# Designing a minibinder against an SRPBCC family protein

A loop glutamine stands out in a largely hydrophobic site on the target, an SRPBCC family protein from Micromonosporaceae. Both aromatic and acidic residues of a 75-residue helical minibinder gather around it.

Target sequence: MLSSDSFSYTVQARCARAEAVALLSDLTRQGELHPLIVRVRQLPPRPGALASYAITDRLALGPLHFPVTYQADVLVANEDEVVTVARQQPATTVRNHTRLRDEPGGVVRIDVEITLSAPAPLFGYAFRQARAAHLGLASRLGATLEGHAD

Starting binder: MTLEELIEYIAENHGNYFFISVAAYLADGGDDFDELEKFIKDYDFEEDFPDRSAKDIKELKDDLLELIKLAREER

In silico complex, binder last:
């Protein structure tokens, strides 16, 4: 019933690696990257999570706008990687596995792998939408880390 | 009732990713109607929506099936 697949992208930014980890692992800061997010509330951590959040998006379908809330957990956050999982209805999960390493010139290379699991009849559409959205945010992540959120 | 009117009704009354995912799929031209109907009929709504009453779950399910019916008729 569920289908799963992954896509990846890379961001390079001149920044401290600790700053990149801090941004990626603090989901209250995701509004800096995602224009749809209107609210993030930190929750008591779920079992196995370092931190847990309720995230509210304002979604549009044609002229209609409405808030939708989903849960997200930070599972791993250290100097080498950040792992988060978001859960959306129906039976949909988005896992973000981000790896970081230093490069010459004070640059951090950030490799992001997004794994989507969703109901089979919706999967093809959901995957294309997720891929387009995340690739569209790659430059915003780089700009935010460099302190030039233009 | 038109498909657009039903989408508006459901958004005002159900506002969740399940509805939005189905509505967006259909609005973008998705046409696997039989498979989508089967998925909705077989889905364990109670597990995914533990805070909703059985009546509210039935209404969501019925509204989703009506949305598919209207989309099929417009094609």
């Amino acid at each position: 019933m569920l289908s799963s697949d992954s896509f990846s992208y890379t961001v390079q930014a001149r920044c401290a690696r600790a700053e990149a980890v801090a941004l990626l692992s603090d989901l209250t800061r995701q509004g800096e990257l995602h224009p749809l997010i209107v609210r993030v509330r930190q929750l008591p951590p779920r079992p196995g999570a370092l931190a847990s959040y309720a995230i509210t998006d304002r979604l549009a379908l044609g002229p209609l706008h409405f808030p939708v809330t989903y849960q997200a957990d930070v599972l791993v956050a250290n100097e080498d990687e950040v792992v988060t999982v978001a859960r959306q209805q129906p039976a949909t999960t988005v896992r973000n596995h981000t790896r970081l390493r230093d490069e010459p010139g004070g640059v951090v290379r950030i490799d992001v792998e997004i794994t989507l699991s969703a109901p089979a009849p919706l999967f093809g559409y959901a995957f294309r939408q997720a891929r387009a959205a995340h690739l569209g945010l790659a430059s915003r992540l780089g700009a935010t880390l460099e302190g030039h959120a233009d | 009732m038109t498909l657009e009117e039903l989408i508006e009704y459901i958004a005002e009354n159900h506002g969740n990713y399940f509805f939005i995912s189905v509505a967006a799929y259909l609005a973008d031209g998705g046409d696997d109607f039989d498979e989508l109907e089967k998925f909705i009929k077989d889905y364990d709504f109670e597990e995914d929506f533990p805070d909703r009453s059985a009546k509210d779950i039935k209404e969501l399910k019925d509204d989703l099936l009506e949305l598919i019916k209207l989309a099929r008729e417009e094609r």

That glutamine is target Gln89. The site also includes strands bearing Leu59, Leu64, Phe66 and Val68, and a helix bearing Pro121, Leu122 and Tyr125. All structures and outcomes here are computed rather than measured, so a higher rank means better predicted binding. Each trial mutates the working design, which is the best binder so far.

## Trial 1: Ala11 to Met and Phe18 to Ile

Binder Ala11, in helix 1, rests against target Phe66. Binder Phe18, in helix 2, meets target Pro90 and shares a backbone hydrogen bond with Gln89. The double mutant ranks lower and is dropped. Its position on the target is uncertain, so crowding at 11 and loss of the ring at 18 are only possible explanations.

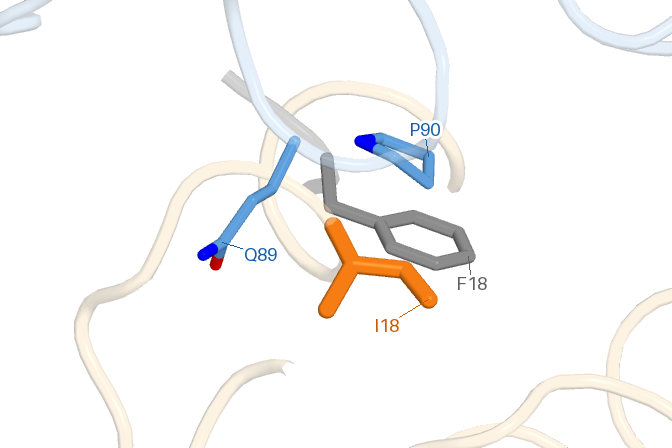
Phe18 to Ile, with the old side chain in gray, the new one in orange, and target Gln89 and Pro90 in blue. Here and below, any dashes link polar atoms that lie close in one sampled model; some don't hold up in repeat predictions, and the text doesn't count them.

## Trial 2: Phe49 to Gln

Phe49, on a binder loop, lies against target Gln89. The mutant scores below the working design and is set aside. No reliable binding arrangement emerges, suggesting that a flexible amide cannot replace the ring's broad packing surface.

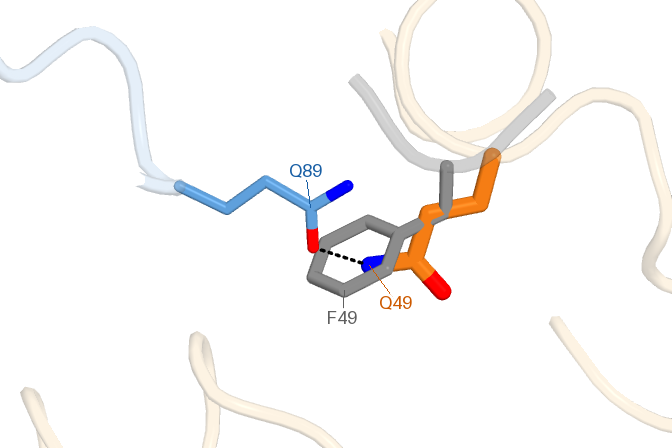
Phe49 to Gln, beside target Gln89.

## Trial 3: Glu8 to Trp

Binder Glu8, in helix 1, touches target Leu64. The rank is about the same with tryptophan, so glutamate stays. The indole meets the same leucine, and its extra hydrophobic surface apparently adds little.

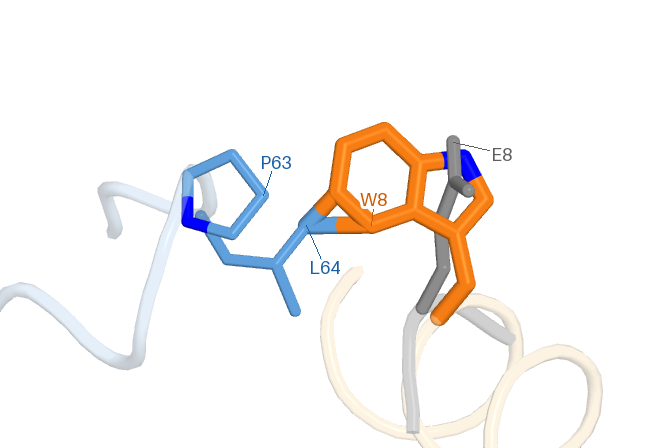
Glu8 to Trp, with target Pro63 and Leu64.

## Trial 4: Ala11 to Leu

Binder Ala11, which contacts target Phe66, now changes alone. Leucine ranks lower and is not kept. The binder cannot be placed with confidence, as in the trial involving methionine, so the space beside Phe66 may suit only a small side chain.

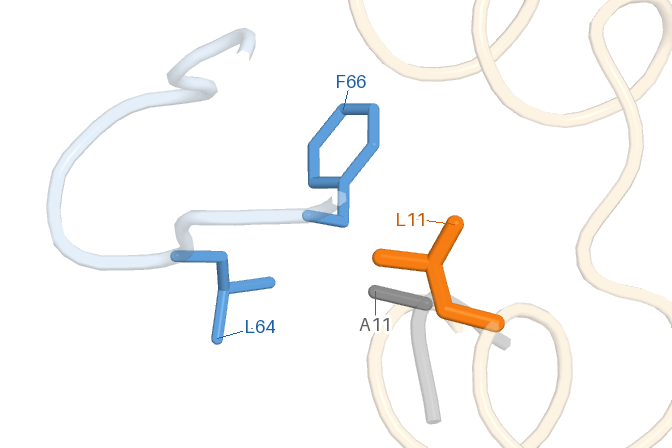
Ala11 to Leu, near target Leu64 and Phe66.

## Trial 5: Leu36 to Phe and Tyr43 to Val

Binder Leu36, in helix 3, contacts target Pro121 and Leu122. Tyr43, on a binder loop, leans on target Pro90 and hydrogen-bonds to the Ala91 backbone. The pair scores below the working design and is discarded. The modelled complex is unreliable, but phenylalanine may be too bulky, and valine lacks tyrosine's reach and hydroxyl.

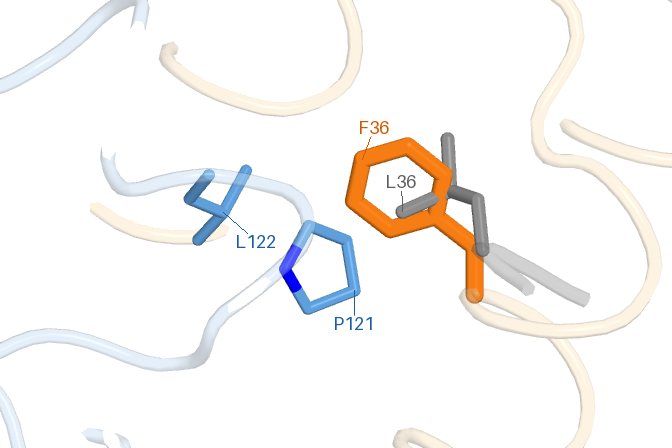
Leu36 to Phe, with target Pro121 and Leu122.

## Trial 6: Ile7 to Phe and Asp28 to Arg

Binder Ile7, in helix 1, grazes target Leu61 and Leu64, while binder Asp28, in helix 2, sits against target Tyr125. This variant ranks lower and is dropped. It has no dependable placement, and either the added bulk or the reversed charge could be responsible.

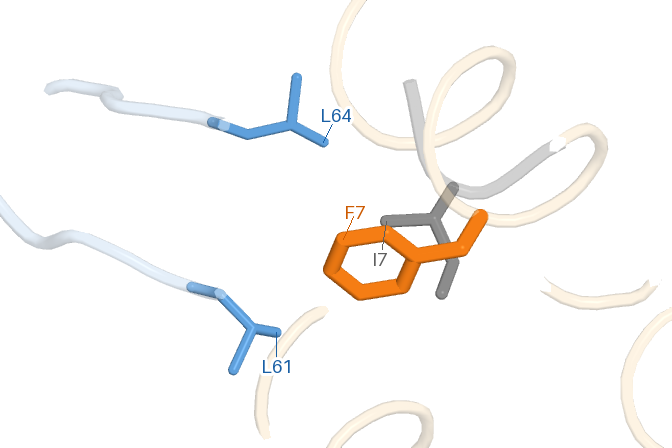
Ile7 to Phe, near target Leu61 and Leu64.

## Trial 7: Ile7 to Val

Binder Ile7, at the fringe of target Leu61 and Leu64, is shortened by one carbon. The result is roughly level with the working design, which keeps isoleucine. Valine contacts target Phe66, showing that a new contact need not raise the rank.

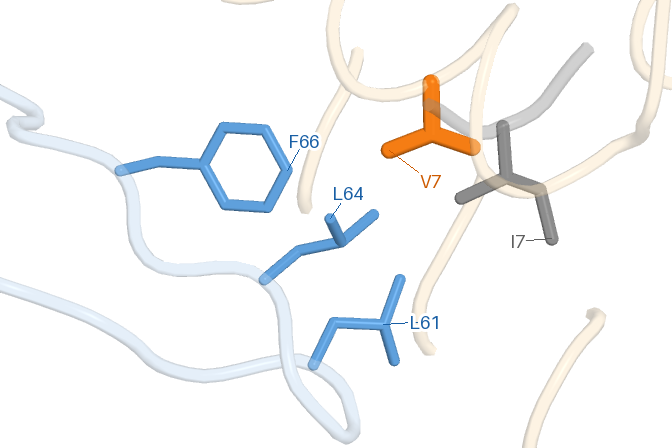
Ile7 to Val, with target Leu61, Leu64 and Phe66.

## Trial 8: Asp28 to Gln and Asp48 to Glu

Binder Asp28 touches target Tyr125. Asp48, on a binder loop, nestles against target Gln89 and hydrogen-bonds to it through its own backbone. Together the mutations rank lower, and both aspartates stay. No convincing complex is predicted. The longer side chains may fit poorly, or the charge lost at 28 may matter.

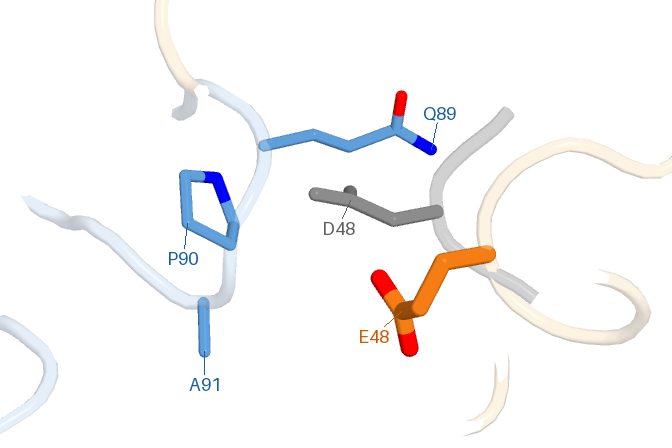
Asp48 to Glu, beside target Gln89, Pro90 and Ala91.

## Trial 9: Asp28 to Glu and Tyr43 to Lys

Binder Asp28 meets target Tyr125, and binder Tyr43 engages target Pro90 and Ala91. The combination scores below the working design and is set aside. Its contacts cannot be trusted, though losing the ring against the proline is a plausible cost, as is lengthening the acid.

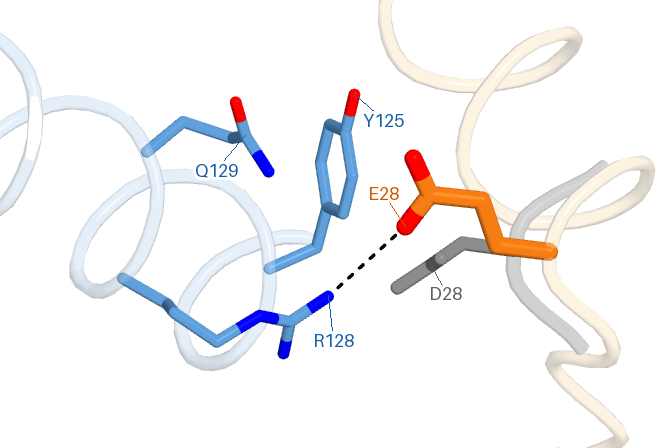
Asp28 to Glu, with target Tyr125, Arg128 and Gln129.

## Trial 10: Ile57 to Ala

Binder Ile57, in helix 4, makes no consistent contact with the target. Alanine leaves the rank essentially unchanged, so the starting sequence remains the working design. The new residue also stays off the target, and binder Tyr17 loses its contact with target Gln89 at no evident cost.

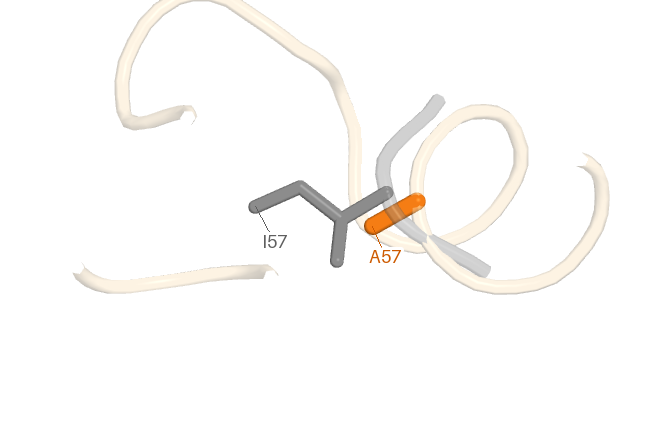
Ile57 to Ala, with no target residue close enough to draw.

## Trial 11: Ile20 to Ala and Ala24 to Gly

Both positions lie in binder helix 2, where Ile20 presses on target Leu59, Phe66 and Val68, and Ala24 on target Tyr125. The pair ranks far higher and becomes the working design.

Ala20 retains only Phe66, Gly24 just brushes target Leu61 and Tyr125, and binder Tyr17 loses contact with target Gln89. Smaller side chains may let the whole helix settle more favorably. Consistent with this, binder Asp28 now forms a salt bridge with target Arg128. Neither mutation can be credited alone.

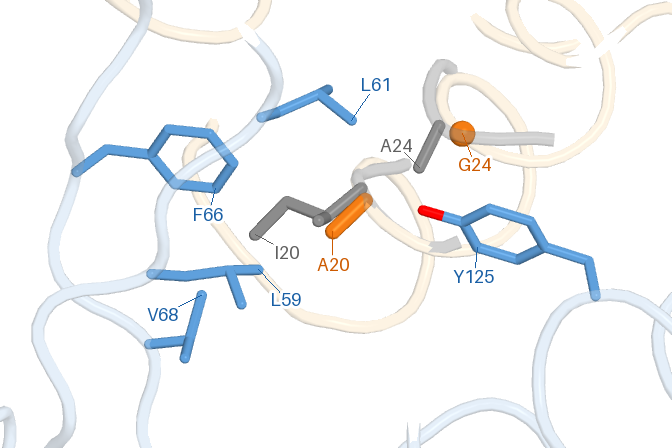
Ile20 to Ala and Ala24 to Gly, with target Leu59, Leu61, Phe66, Val68 and Tyr125.

## Trial 12: Phe18 to Tyr and Asp28 to Glu

Binder Phe18 lies against target Gln89 and Pro90, while binder Asp28 touches target Tyr125 and pairs with Arg128. The variant scores far below the working design and is discarded. All those contacts persist, and Glu28 adds a hydrogen bond to target Gln129, so the contacts do not explain the fall.

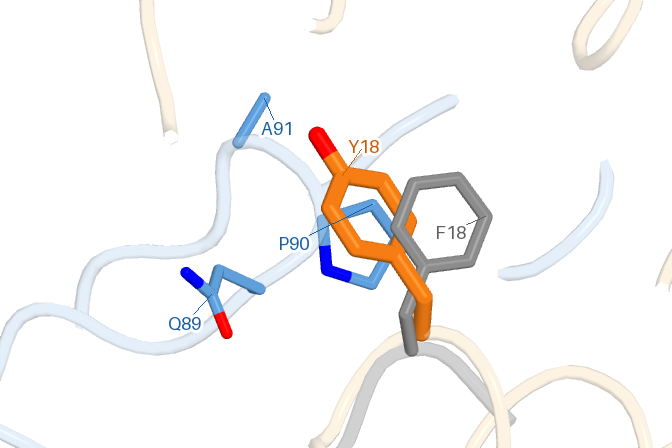
Phe18 to Tyr, beside target Gln89, Pro90 and Ala91.

## Trial 13: Gly24 to Tyr and Asp48 to Lys

Binder Gly24 skims target Leu61 and Tyr125, and binder Asp48 holds target Gln89. These mutations rank far lower and are not kept. The binder's placement becomes uncertain. A large ring at 24 could push helix 2 away, although the charge reversal at 48 could also unsettle its loop.

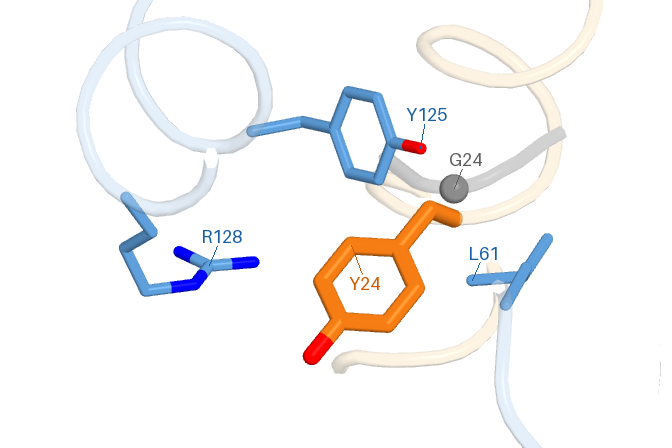
Gly24 to Tyr, with target Leu61, Tyr125 and Arg128.

## Trial 14: Asn16 to Leu and Glu35 to Asp

Asn16, on a binder loop, lightly touches target Phe66 and Val68. Binder Glu35, in helix 3, rests on target Pro121. The pair scores far below the working design and is dropped. Leu16 only grazes Val68, and Asp35 scarcely reaches Pro121. Weaker packing, aspartate's poorer fit in helices, or loss of a turn-friendly asparagine could contribute.

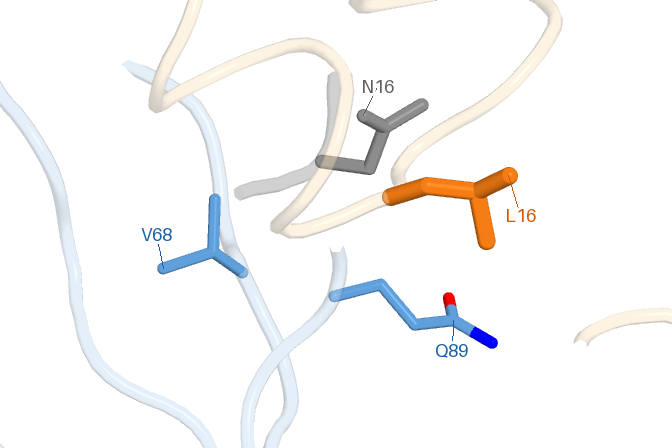
Asn16 to Leu, near target Val68 and Gln89.

## Trial 15: Ile7 to Leu and Glu35 to Ala

Binder Ile7 brushes target Leu61 and Leu64, and binder Glu35 contacts target Pro121. This variant scores above the working design and replaces it. Leu7 grazes only Leu64, while Ala35 keeps the proline contact. Binder Tyr17 regains target Gln89, and binder Tyr43 adds packing against target Ala91. Alanine favors helices and may suit the nonpolar proline better than an acid does, but Leu7 may contribute too.

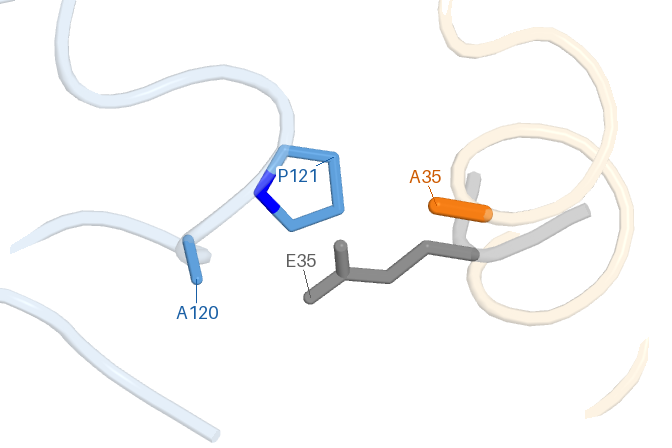
Glu35 to Ala, beside target Ala120 and Pro121.

## Trial 16: Asp28 to Asn and Asp48 to Ser

Binder Asp28 engages target Tyr125 and Arg128, while binder Asp48 both touches and hydrogen-bonds to target Gln89. With both acids replaced, the design ranks far lower and is set aside. Asn28 keeps Tyr125 but loses the salt bridge, and Ser48 keeps only the backbone hydrogen bond. Binder Tyr43 also loses its packing against target Ala91. The missing charge pair is a likely cost, though it cannot be separated from the loop changes.

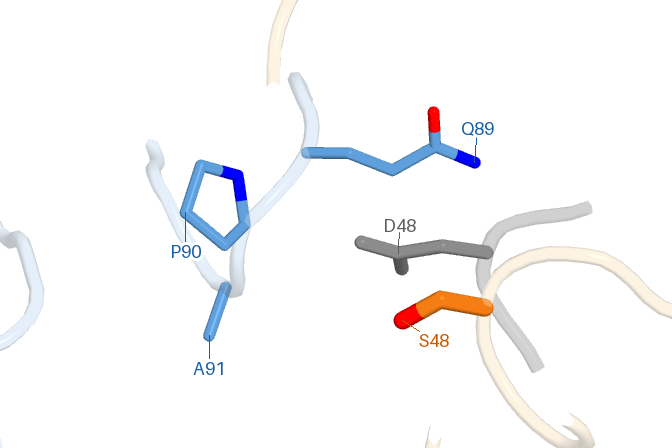
Asp48 to Ser, with target Gln89, Pro90 and Ala91.

## Trial 17: Ile10 to Met

Binder Ile10, in helix 1, has no lasting contact with the target. Methionine ranks higher and is carried forward. It makes no lasting contact either, so the interface offers no direct explanation. Better packing within the binder is one possibility.

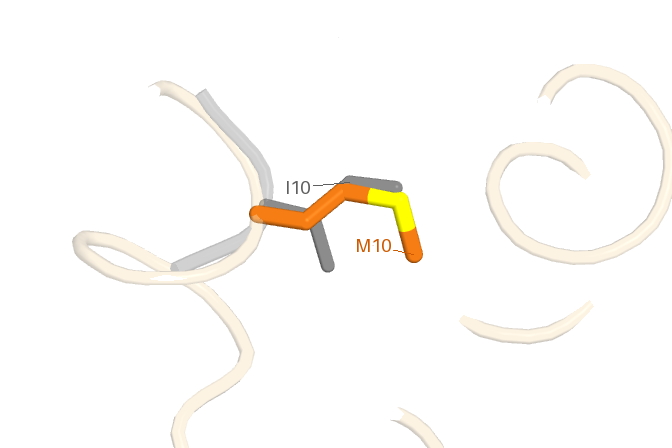
Ile10 to Met, with no target residue near enough to draw.

## The resulting design

The best design overall is: MTLEELLEYMAENHGNYFFASVAGYLADGGDDFDALEKFIKDYDFEEDFPDRSAKDIKELKDDLLELIKLAREER

It carries Ile7 to Leu, Ile10 to Met, Ile20 to Ala, Ala24 to Gly and Glu35 to Ala. It ranks far higher than the start, and its interface is predicted with confidence.

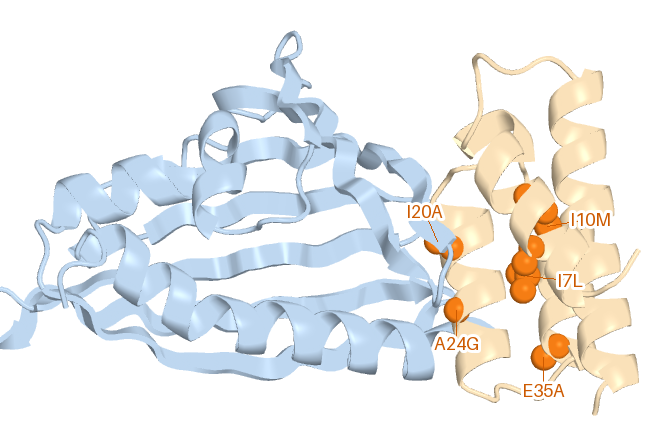
The whole final complex, with the target in pale blue, the binder in pale orange, and side chains that differ from the start as orange spheres.

## What this target wants from a binder

Around the target's Gln89, Pro90 and Ala91, the predictions favor keeping the binder's aromatic Phe18, Tyr43 and Phe49, together with Asp48. Binder Tyr17 spreads across the strands and hydrogen-bonds to target Asp57, while binder Tyr25, Leu36 and Phe39 cover the target helix. Tyr17, Tyr25 and Phe39 are never mutated, so their importance is inferred from contacts alone.

Among these large residues, the predictions favor small ones: alanine at 11 and 20 against target Phe66, glycine at 24 near Tyr125, and alanine at 35 against Pro121. The best design also retains binder Asp28 opposite target Arg128.

The predictions argue against adding bulk at 11 or replacing the ring at 49 with an amide. More tentatively, since the evidence comes from paired mutations, they argue against enlarging 24, removing the ring at 43, or replacing the aspartates at 28 and 48.